# Minibinder design against a putative Zn-binding protein from Hydromonas duriensis

The target was a putative Zn-binding protein involved in type VI secretion, from Hydromonas duriensis.

Target sequence (possibly a single domain of the protein): MSYPVARLGDTSDHGGKIITASPTFNVGDVPVARIGDILDCTEHGQNPIVSSLVPQSQTMGQALAHVGSKTACGATITTGCETFKIG

Starting binder sequence: MSDREMLRRFLRYLREENPEAFRNYLRDRRRHGKEKAERAFRGMVRVRERARGASPERRFEIAREIFREGGLGPELRDLYMVLMDIFLNFLQ

The two are predicted to dock like this:
């Protein structure tokens, strides 16, 4: 299974947008999101992305977020880069 | 098969299956030079050989060691850690 990588500005099934991302790793000129980066959830406010199904795909020791990653408030990341998949 | 031919086949696969990852590879090659890109690719080959049968966690440790020994800075290590997963799928 492979999963589109999530990036700054991607959204969730709770709405909102990812508002922090890697300072160094970009995909399509957009910074990549990681475990620990923040979803600004419409319903629950700012909270971190907490899960990855591809823990070996990392930047600076932090796993990349992807479509399917969960956040602490229970949201699932639903958008990502379909031309850069991990897993 | 030579490393050069393997790289050529991998790049074709990468272009077809992960176009943005391929663009990141080309950007890296342009920025840091062909010789460094080839060294990083040989690092991926070594990771595959040493990490055969290893858990994902053990593979990560092996890759970190090999890329550090090869002189890849943090930015290049990030790229090649991601490309390595794609590379292993290509070999299956």
């Amino acid at each position: 299974m492979s999963y589109p990588v999530a990036r700054l500005g991607d959204t969730s099934d709770h709405g909102g947008k990812i508002i922090t991302a890697s300072p160094t790793f970009n995909v399509g000129d957009v910074p990549v999101a990681r475990i620990g980066d923040i979803l600004d959830c419409t319903e629950h406010g700012q909270n971190p992305i907490v899960s990855s199904l591809v823990p070996q795909s990392q930047t600076m020791g932090q796993a990349l977020a992807h479509v399917g990653s969960k956040t602490a408030c229970g949201a699932t990341i639903t958008t990502g880069c379909e031309t850069f998949k991990i897993g | 098969m030579s490393d050069r031919e393997m790289l050529r086949r991998f790049l074709r696969y990468l272009r077809e299956e992960n176009p943005e990852a391929f663009r990141n590879y080309l950007r890296d090659r342009r920025r840091h030079g062909k010789e460094k890109a080839e060294r990083a690719f040989r690092g991926m080959v070594r990771v595959r050989e040493r990490a055969r049968g290893a858990s994902p966690e053990r593979r990560f440790e092996i890759a970190r060691e090999i890329f550090r020994e090869g002189g890849l800075g943090p930015e290049l290590r990030d790229l090649y850690m991601v490309l390595m997963d794609i590379f292993l799928n290509f070999l299956q």

All structures and effects on binding described here were predicted by computation, and none was measured in an experiment.

Variant 1. Ala21Leu + Asn24His + Pro56Lys + Asp78Glu ranked worse than the starting binder. The complex could not be modelled reliably, so only the old contacts offered clues. Binder Ala21 had rested on target Phe84, binder Asn24 had hydrogen-bonded to the backbone of target Asn26, and binder Asp78 had bonded to target Thr59 and the Met60 backbone. Binder Pro56 had no consistent partner. Larger side chains may have disturbed these close fits, but no single swap could be blamed. The starting sequence remained the working design.

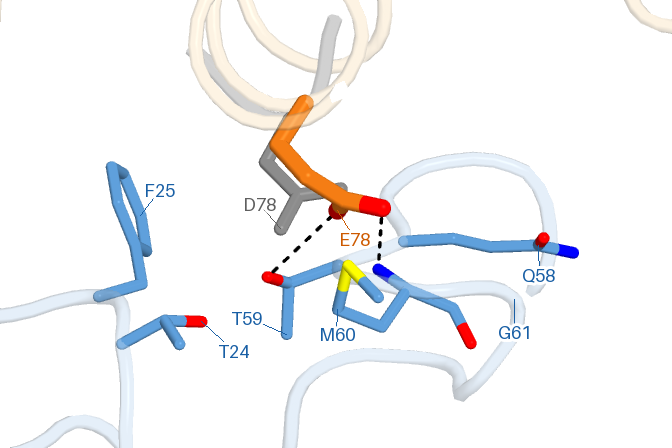
Binder Asp78Glu, with the old side chain in gray, the new one in orange, and target residues including Phe25, Thr59 and Met60 in blue. Throughout, dashed lines are the polar contacts of just the one model drawn; only those that persist from model to model count as bonds in the text.

Variant 2. Asp85Ser was predicted to strengthen binding and entered the working design. In binder helix 5, the aspartate had hydrogen-bonded to target Gln56 and Ser57, whereas the serine only grazed target Val54, Ser57 and Gly87. Binder Pro74 also lost its contact with target Met60, so the contacts alone did not explain the gain. One possibility is that a small, neutral side chain was easier to accommodate than a carboxylate near Gly87, the last residue of the target chain.

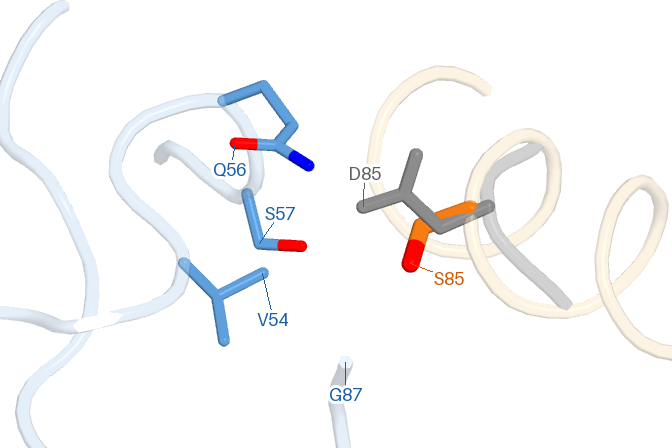
Binder Asp85Ser beside target Val54, Gln56, Ser57 and Gly87.

Variant 3. Arg59Glu brought a large predicted gain and was carried forward. The arginine, in binder helix 4, had made no lasting contact with the target, while the glutamate lay against target Gln56. Binder Ser85 also gained a hydrogen bond to the backbone of target Gly87. The swap reversed a charge without creating a salt bridge, so the benefit may have come from a shorter side chain that let the binder settle against the target loop.

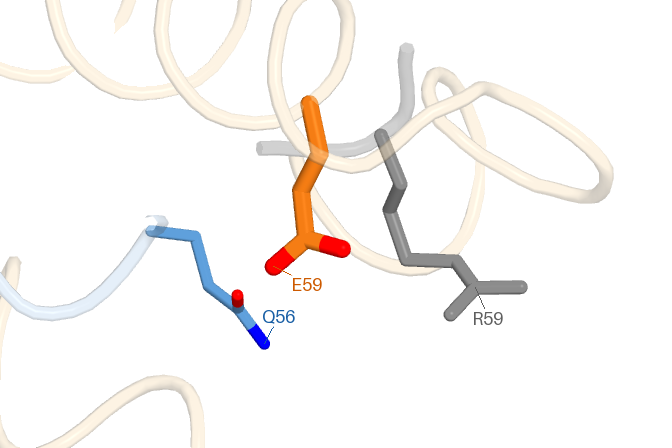
Binder Arg59Glu with target Gln56.

Variant 4. Ser85Asp, which restored the starting residue, ranked far worse and was dropped. In the working design, the serine hydrogen-bonded to target Ser57 and the Gly87 backbone. The aspartate kept the backbone bond but exchanged target Ser57 for Gln56. Elsewhere, binder Asn18 came away from target Phe84, and binder Val82 from target Leu64. Serine had now outranked aspartate in two backgrounds, suggesting that hydrogen bonds did not repay the cost of partly burying a negative charge here.

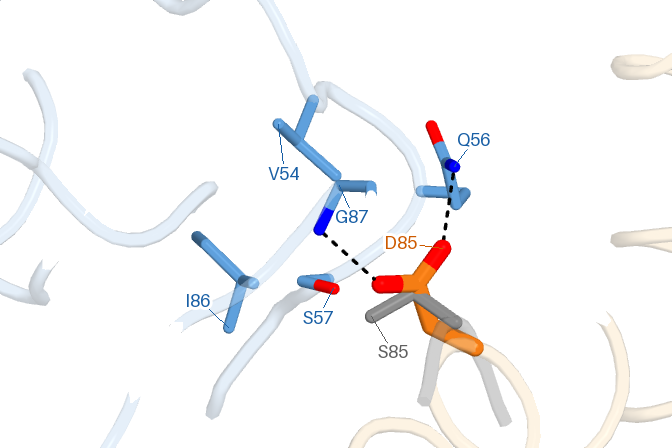
Binder Ser85Asp near target Gln56, Ser57 and Gly87.

Variant 5. Asp28Leu + Phe60Val + Gly70Ala + Asn89His was predicted to be highly advantageous, and all four swaps joined the working design. In binder helix 4, Phe60 had touched target Gln58, and the smaller valine touched both Gln56 and Gln58. Binder His89 kept the asparagine's hydrogen bond to the target Gly87 backbone. Binder positions 28 and 70 had no regular target contact before or after, although leucine and alanine generally suit helices better than the residues they replaced. Binder Arg23 gained a salt bridge to target Asp29 and binder Val82 reached target Ser57, while binder Asp78 lost its bond to target Thr59. The gain could not be assigned to any one swap.

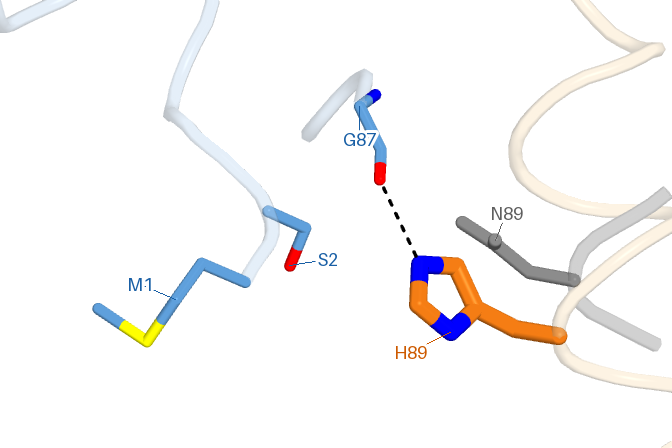
Binder Asn89His with target Met1, Ser2 and Gly87.

Variant 6. For Arg23Tyr, the predicted effect was strongly negative, and the arginine stayed. From binder helix 2 it had formed a salt bridge with target Asp29, but the uncharged tyrosine found no stable partner. Binder Arg27 lost its bridge to the same aspartate as well. New hydrogen bonds from binder Arg64 to target Gln58 and from binder Asp78 to target Thr59 did not compensate, which suggested that charge pairing mattered at this edge of the site.

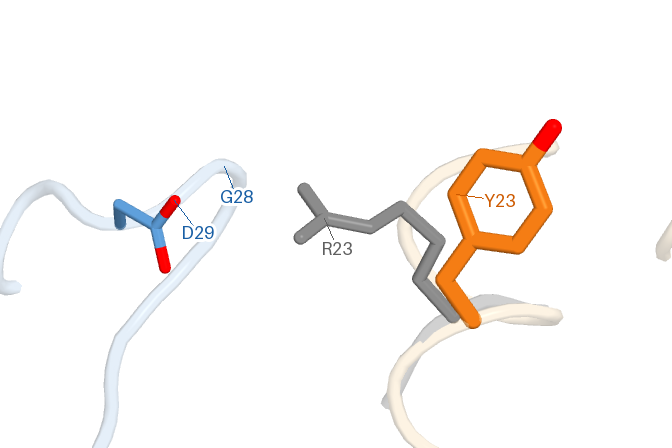
Binder Arg23Tyr beside target Gly28 and Asp29.

Variant 7. Glu20His was predicted to weaken binding and was not kept. At this position in binder helix 2, both residues lay against target Gly28, Cys81, Thr83 and Phe84 and made a backbone-to-backbone hydrogen bond with Thr83. Histidine added another bond to target Thr83 but lacked the glutamate's bond to the Gly28 backbone, and binder Leu79 lost touch with target Phe25. A flexible carboxylate is a good acceptor for backbone amides, which may be why glutamate suited this spot better.

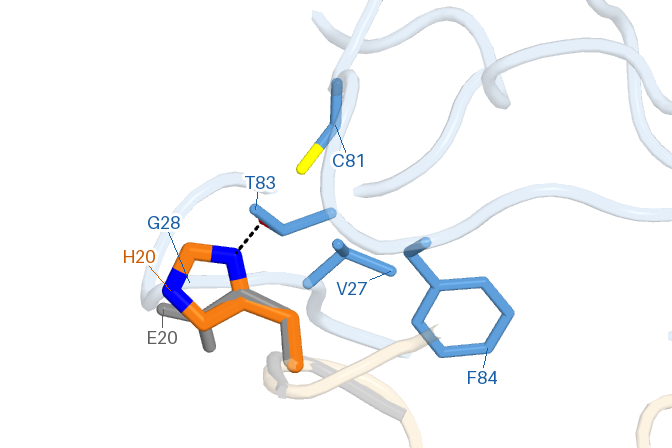
Binder Glu20His among target Gly28, Cys81, Thr83 and Phe84.

Variant 8. Val82Lys ranked far worse, leaving the working design unchanged. The valine, in binder helix 5, had nestled among target Phe25, Ser57, Leu64 and Phe84. No dependable arrangement of the complex emerged with lysine. A long, charged side chain was probably a poor match for this mostly hydrophobic patch, where it would have to shed water with no acidic partner to receive it.

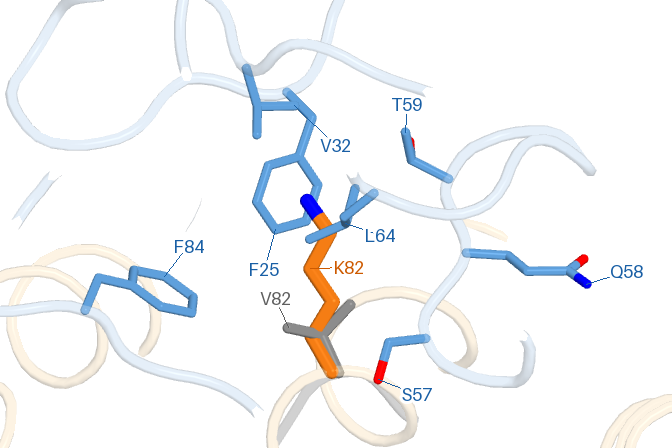
Binder Val82Lys, overlaid on the earlier design's pose, with target Phe25, Ser57, Leu64 and Phe84.

Variant 9. Asn24Phe produced a large predicted loss and was discarded. The asparagine in binder helix 2 had hydrogen-bonded to the backbone of target Asn26. The phenylalanine side chain could not make that bond and instead leaned on target Phe25 and Phe84. Binder Asn18 gained contacts, but binder Glu20 shifted its packing from target Gly28 and Cys81 to Val27, and binder Arg23 lost its salt bridge. The aromatic contacts apparently did not make up for disturbing the polar ones around them.

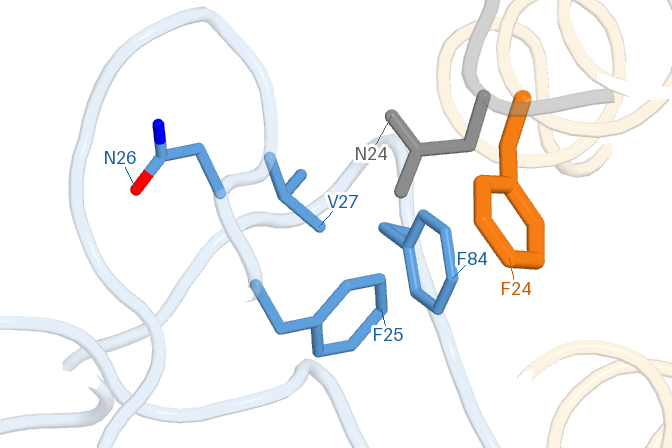
Binder Asn24Phe next to target Phe25, Asn26, Val27 and Phe84.

Variant 10. Met81Gln was predicted to be very damaging, so methionine was retained. This residue in binder helix 5 had only brushed target Gln56 and Ser57, yet the glutamine variant could not be placed on the target with any certainty. Such light contacts did not explain the result. Methionine may have supported the packing of the binder's own helices in a way that a polar amide could not.

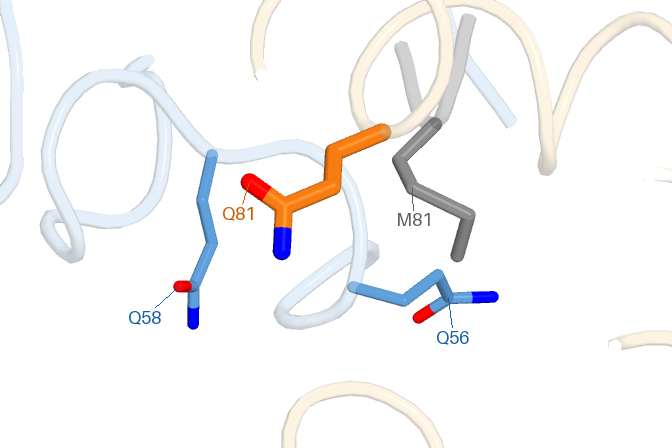
Binder Met81Gln with target Gln56 and Gln58.

Variant 11. Glu20Gly was predicted to weaken binding greatly and was rejected. Glycine preserved the main-chain hydrogen bond with target Thr83 but lost the bond to target Gly28 and all the packing that the glutamate had supplied. Binder Val82 also parted from target Phe25. Histidine had kept the packing at this position and cost less, so both the bulk and the carboxylate of glutamate seemed to contribute. Glycine may also have loosened binder helix 2.

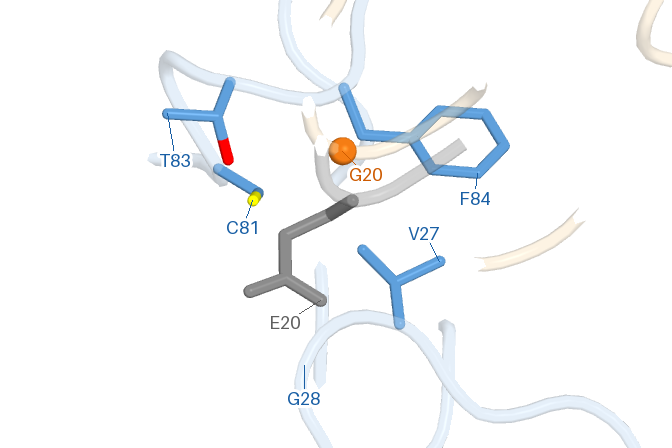
Binder Glu20Gly among target Gly28, Cys81, Thr83 and Phe84.

Variant 12. Pro19Asn ranked worse, and the working design kept its proline. Near the beginning of binder helix 2, the proline ring had rested on target Thr83. Asparagine made a backbone-to-backbone hydrogen bond with that residue instead, and binder His89 picked up a contact with target Met1. However, binder Arg23 and Arg27 both lost their salt bridges to target Asp29. The rigid proline may have helped to orient the helix that carried them.

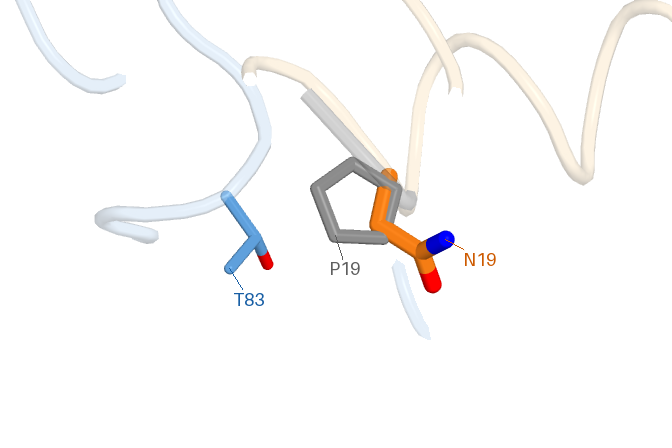
Binder Pro19Asn beside target Thr83.

Variant 13. Pro19Tyr + Arg23Thr + Arg27Gln + Ser85Trp had a strongly negative predicted effect and was set aside. Binder Tyr19 made a main-chain bond with target Thr83 in place of the proline's packing, and neither neutral replacement for the arginines engaged target Asp29. Binder Trp85 lay against target Gln56, giving up the serine's bond to the target Gly87 backbone. Losing both salt bridges was a plausible cause, but it could not be separated from the effects of the two bulky aromatic residues.

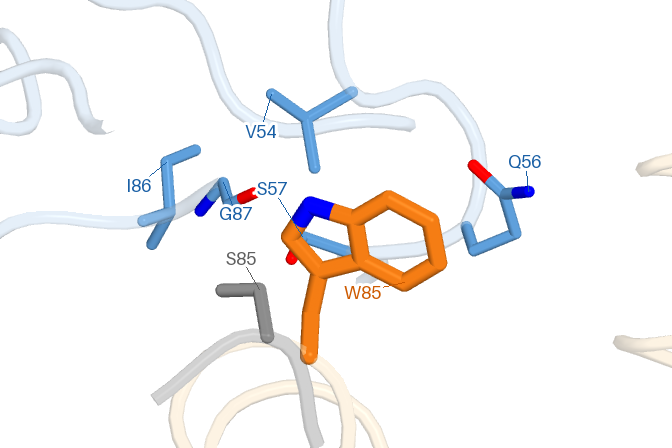
Binder Ser85Trp near target Val54, Gln56, Ser57 and Gly87.

Variant 14. Asn24Gln + Ala40Ile + Glu59Tyr + Val60Leu ranked far worse and was not adopted. Its binding geometry was too uncertain to yield contacts. Previously, binder Asn24 had bonded to the target Asn26 backbone, and binder Glu59 and Val60 had both lain against target Gln56. Ala40, in binder helix 3, had no persistent target contact. Every swap added bulk, so crowding at the interface or within the binder was possible, though the responsible position remained unknown.

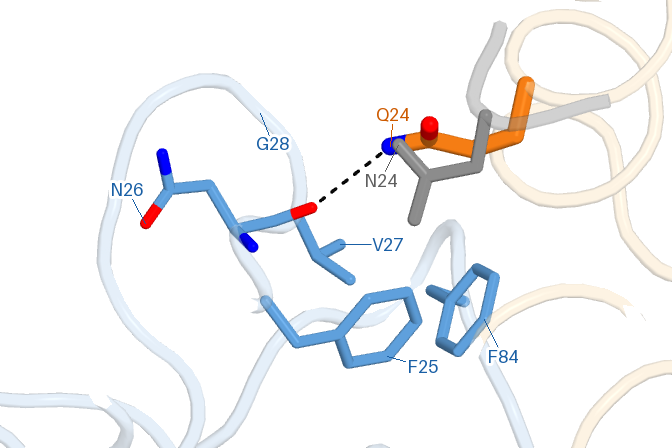
Binder Asn24Gln with target Phe25, Asn26, Gly28 and Phe84.

Variant 15. With Asn18Thr + Glu59Tyr + Asp78Asn + Ser85Arg, the predicted loss was large, and the working design stood. No trustworthy model of the complex was obtained. Asn18, in a binder loop, had bonded to the backbone of target Lys85, while binder Asp78 and Ser85 had bonded to the backbones of target Met60 and Gly87, respectively. Binder Glu59 had touched target Gln56. Altering several backbone partners together may have undone the fit, but their separate roles were unresolved.

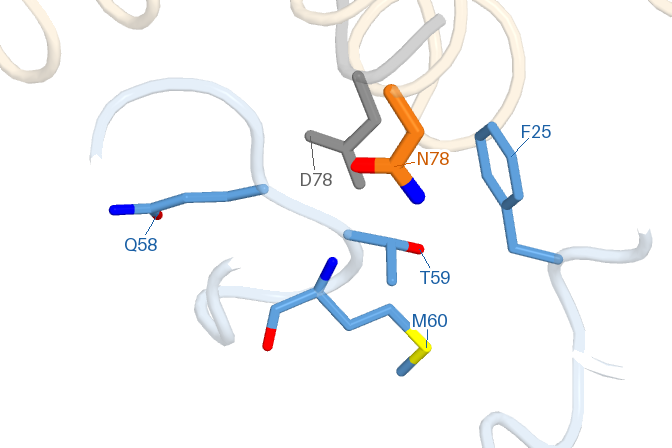
Binder Asp78Asn, overlaid on the earlier design's pose, with target Phe25, Gln58, Thr59 and Met60.

Variant 16. Asp78Tyr was predicted to be severely damaging and was left out. From binder helix 5, the aspartate had sat against target Thr59 and hydrogen-bonded to the Met60 backbone. With tyrosine, the binder had no well-defined position on the target. A large aromatic ring probably could not reproduce the close approach of a short carboxylate. The variants carrying glutamate or asparagine here had also ranked worse, but only this one tested the position alone.

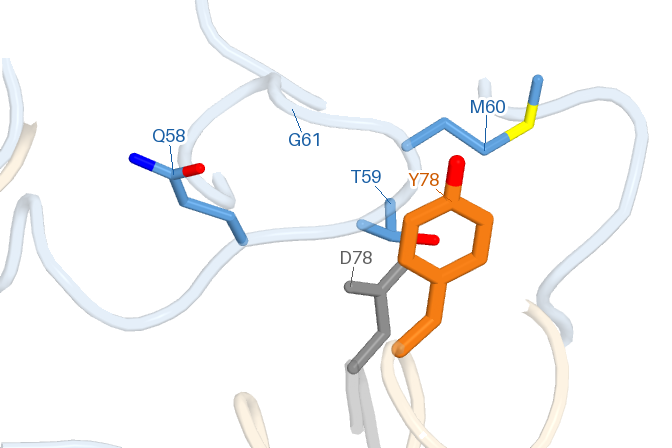
Binder Asp78Tyr beside target Gln58, Thr59, Met60 and Gly61.

Variant 17. Asn24Gln + Tyr80Leu + Ser85Asp + His89Glu ranked far worse and was not carried forward. Binder Gln24 preserved the bond to the target Asn26 backbone, and binder position 80 had no sustained target contact in either form. Binder Asp85 bonded to target Gln56 and the Gly87 backbone, whereas binder Glu89 lost the histidine's bond and scarcely reached Gly87. Binder Asn18 and Glu20 also lost some packing. Two acidic side chains near the target's C-terminus may have been unfavorable, in line with variant 4, although the other swaps could have contributed.

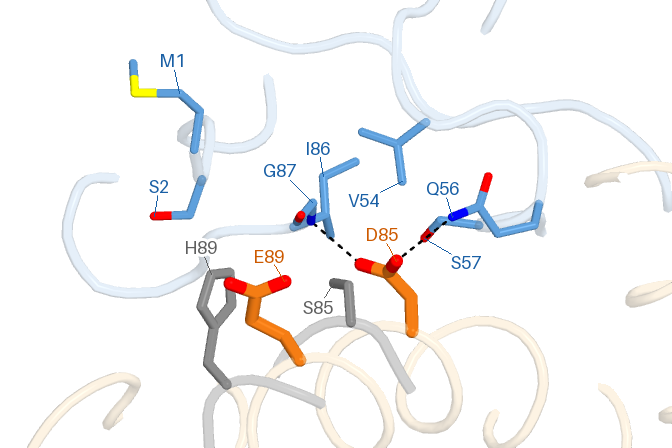
Binder Ser85Asp + His89Glu with target Met1, Gln56, Ser57 and Gly87.

The best design overall was variant 5, which differed from the start by Asp28Leu + Arg59Glu + Phe60Val + Gly70Ala + Asp85Ser + Asn89His. It ranked far better than the starting binder, and its interface was predicted with confidence.

Final binder sequence: MSDREMLRRFLRYLREENPEAFRNYLRLRRRHGKEKAERAFRGMVRVRERARGASPEREVEIAREIFREAGLGPELRDLYMVLMSIFLHFLQ

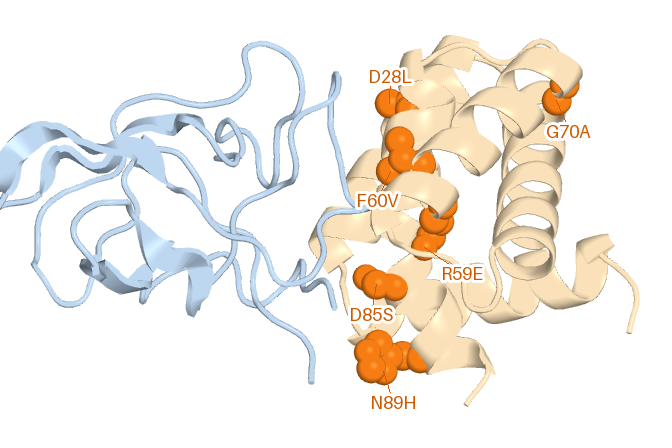
The whole final complex, with the target in pale blue, the binder in pale orange, and side chains that differ from the start as orange spheres.

The predictions favored a binder that met the target's loops with hydrogen bonds to their backbone, arranged around a compact hydrophobic contact. Binder Val82 supplied that contact against target Phe25, Leu64 and Phe84, flanked by binder Ala21 and Leu79. In binder helix 2, the preferred residues were proline at 19, glutamate at 20 for both packing and hydrogen bonding, asparagine at 24, and arginines at 23 and 27 facing target Asp29. Along the target loop from Gln56 to Met60, the best design used binder Glu59, Val60 and the short acidic Asp78. A small, neutral serine at binder position 85 met target Gly87, together with binder His89. Support for binder Arg27, Val60 and His89 came only from contacts and combined swaps.

The predictions disfavored lysine in the hydrophobic patch, aspartate at binder position 85, glycine or histidine at 20, aromatic rings in place of the polar side chains at 23, 24 and 78, and glutamine in place of binder Met81. New contacts generally did not help when they came at the expense of the existing backbone bonds or salt bridges.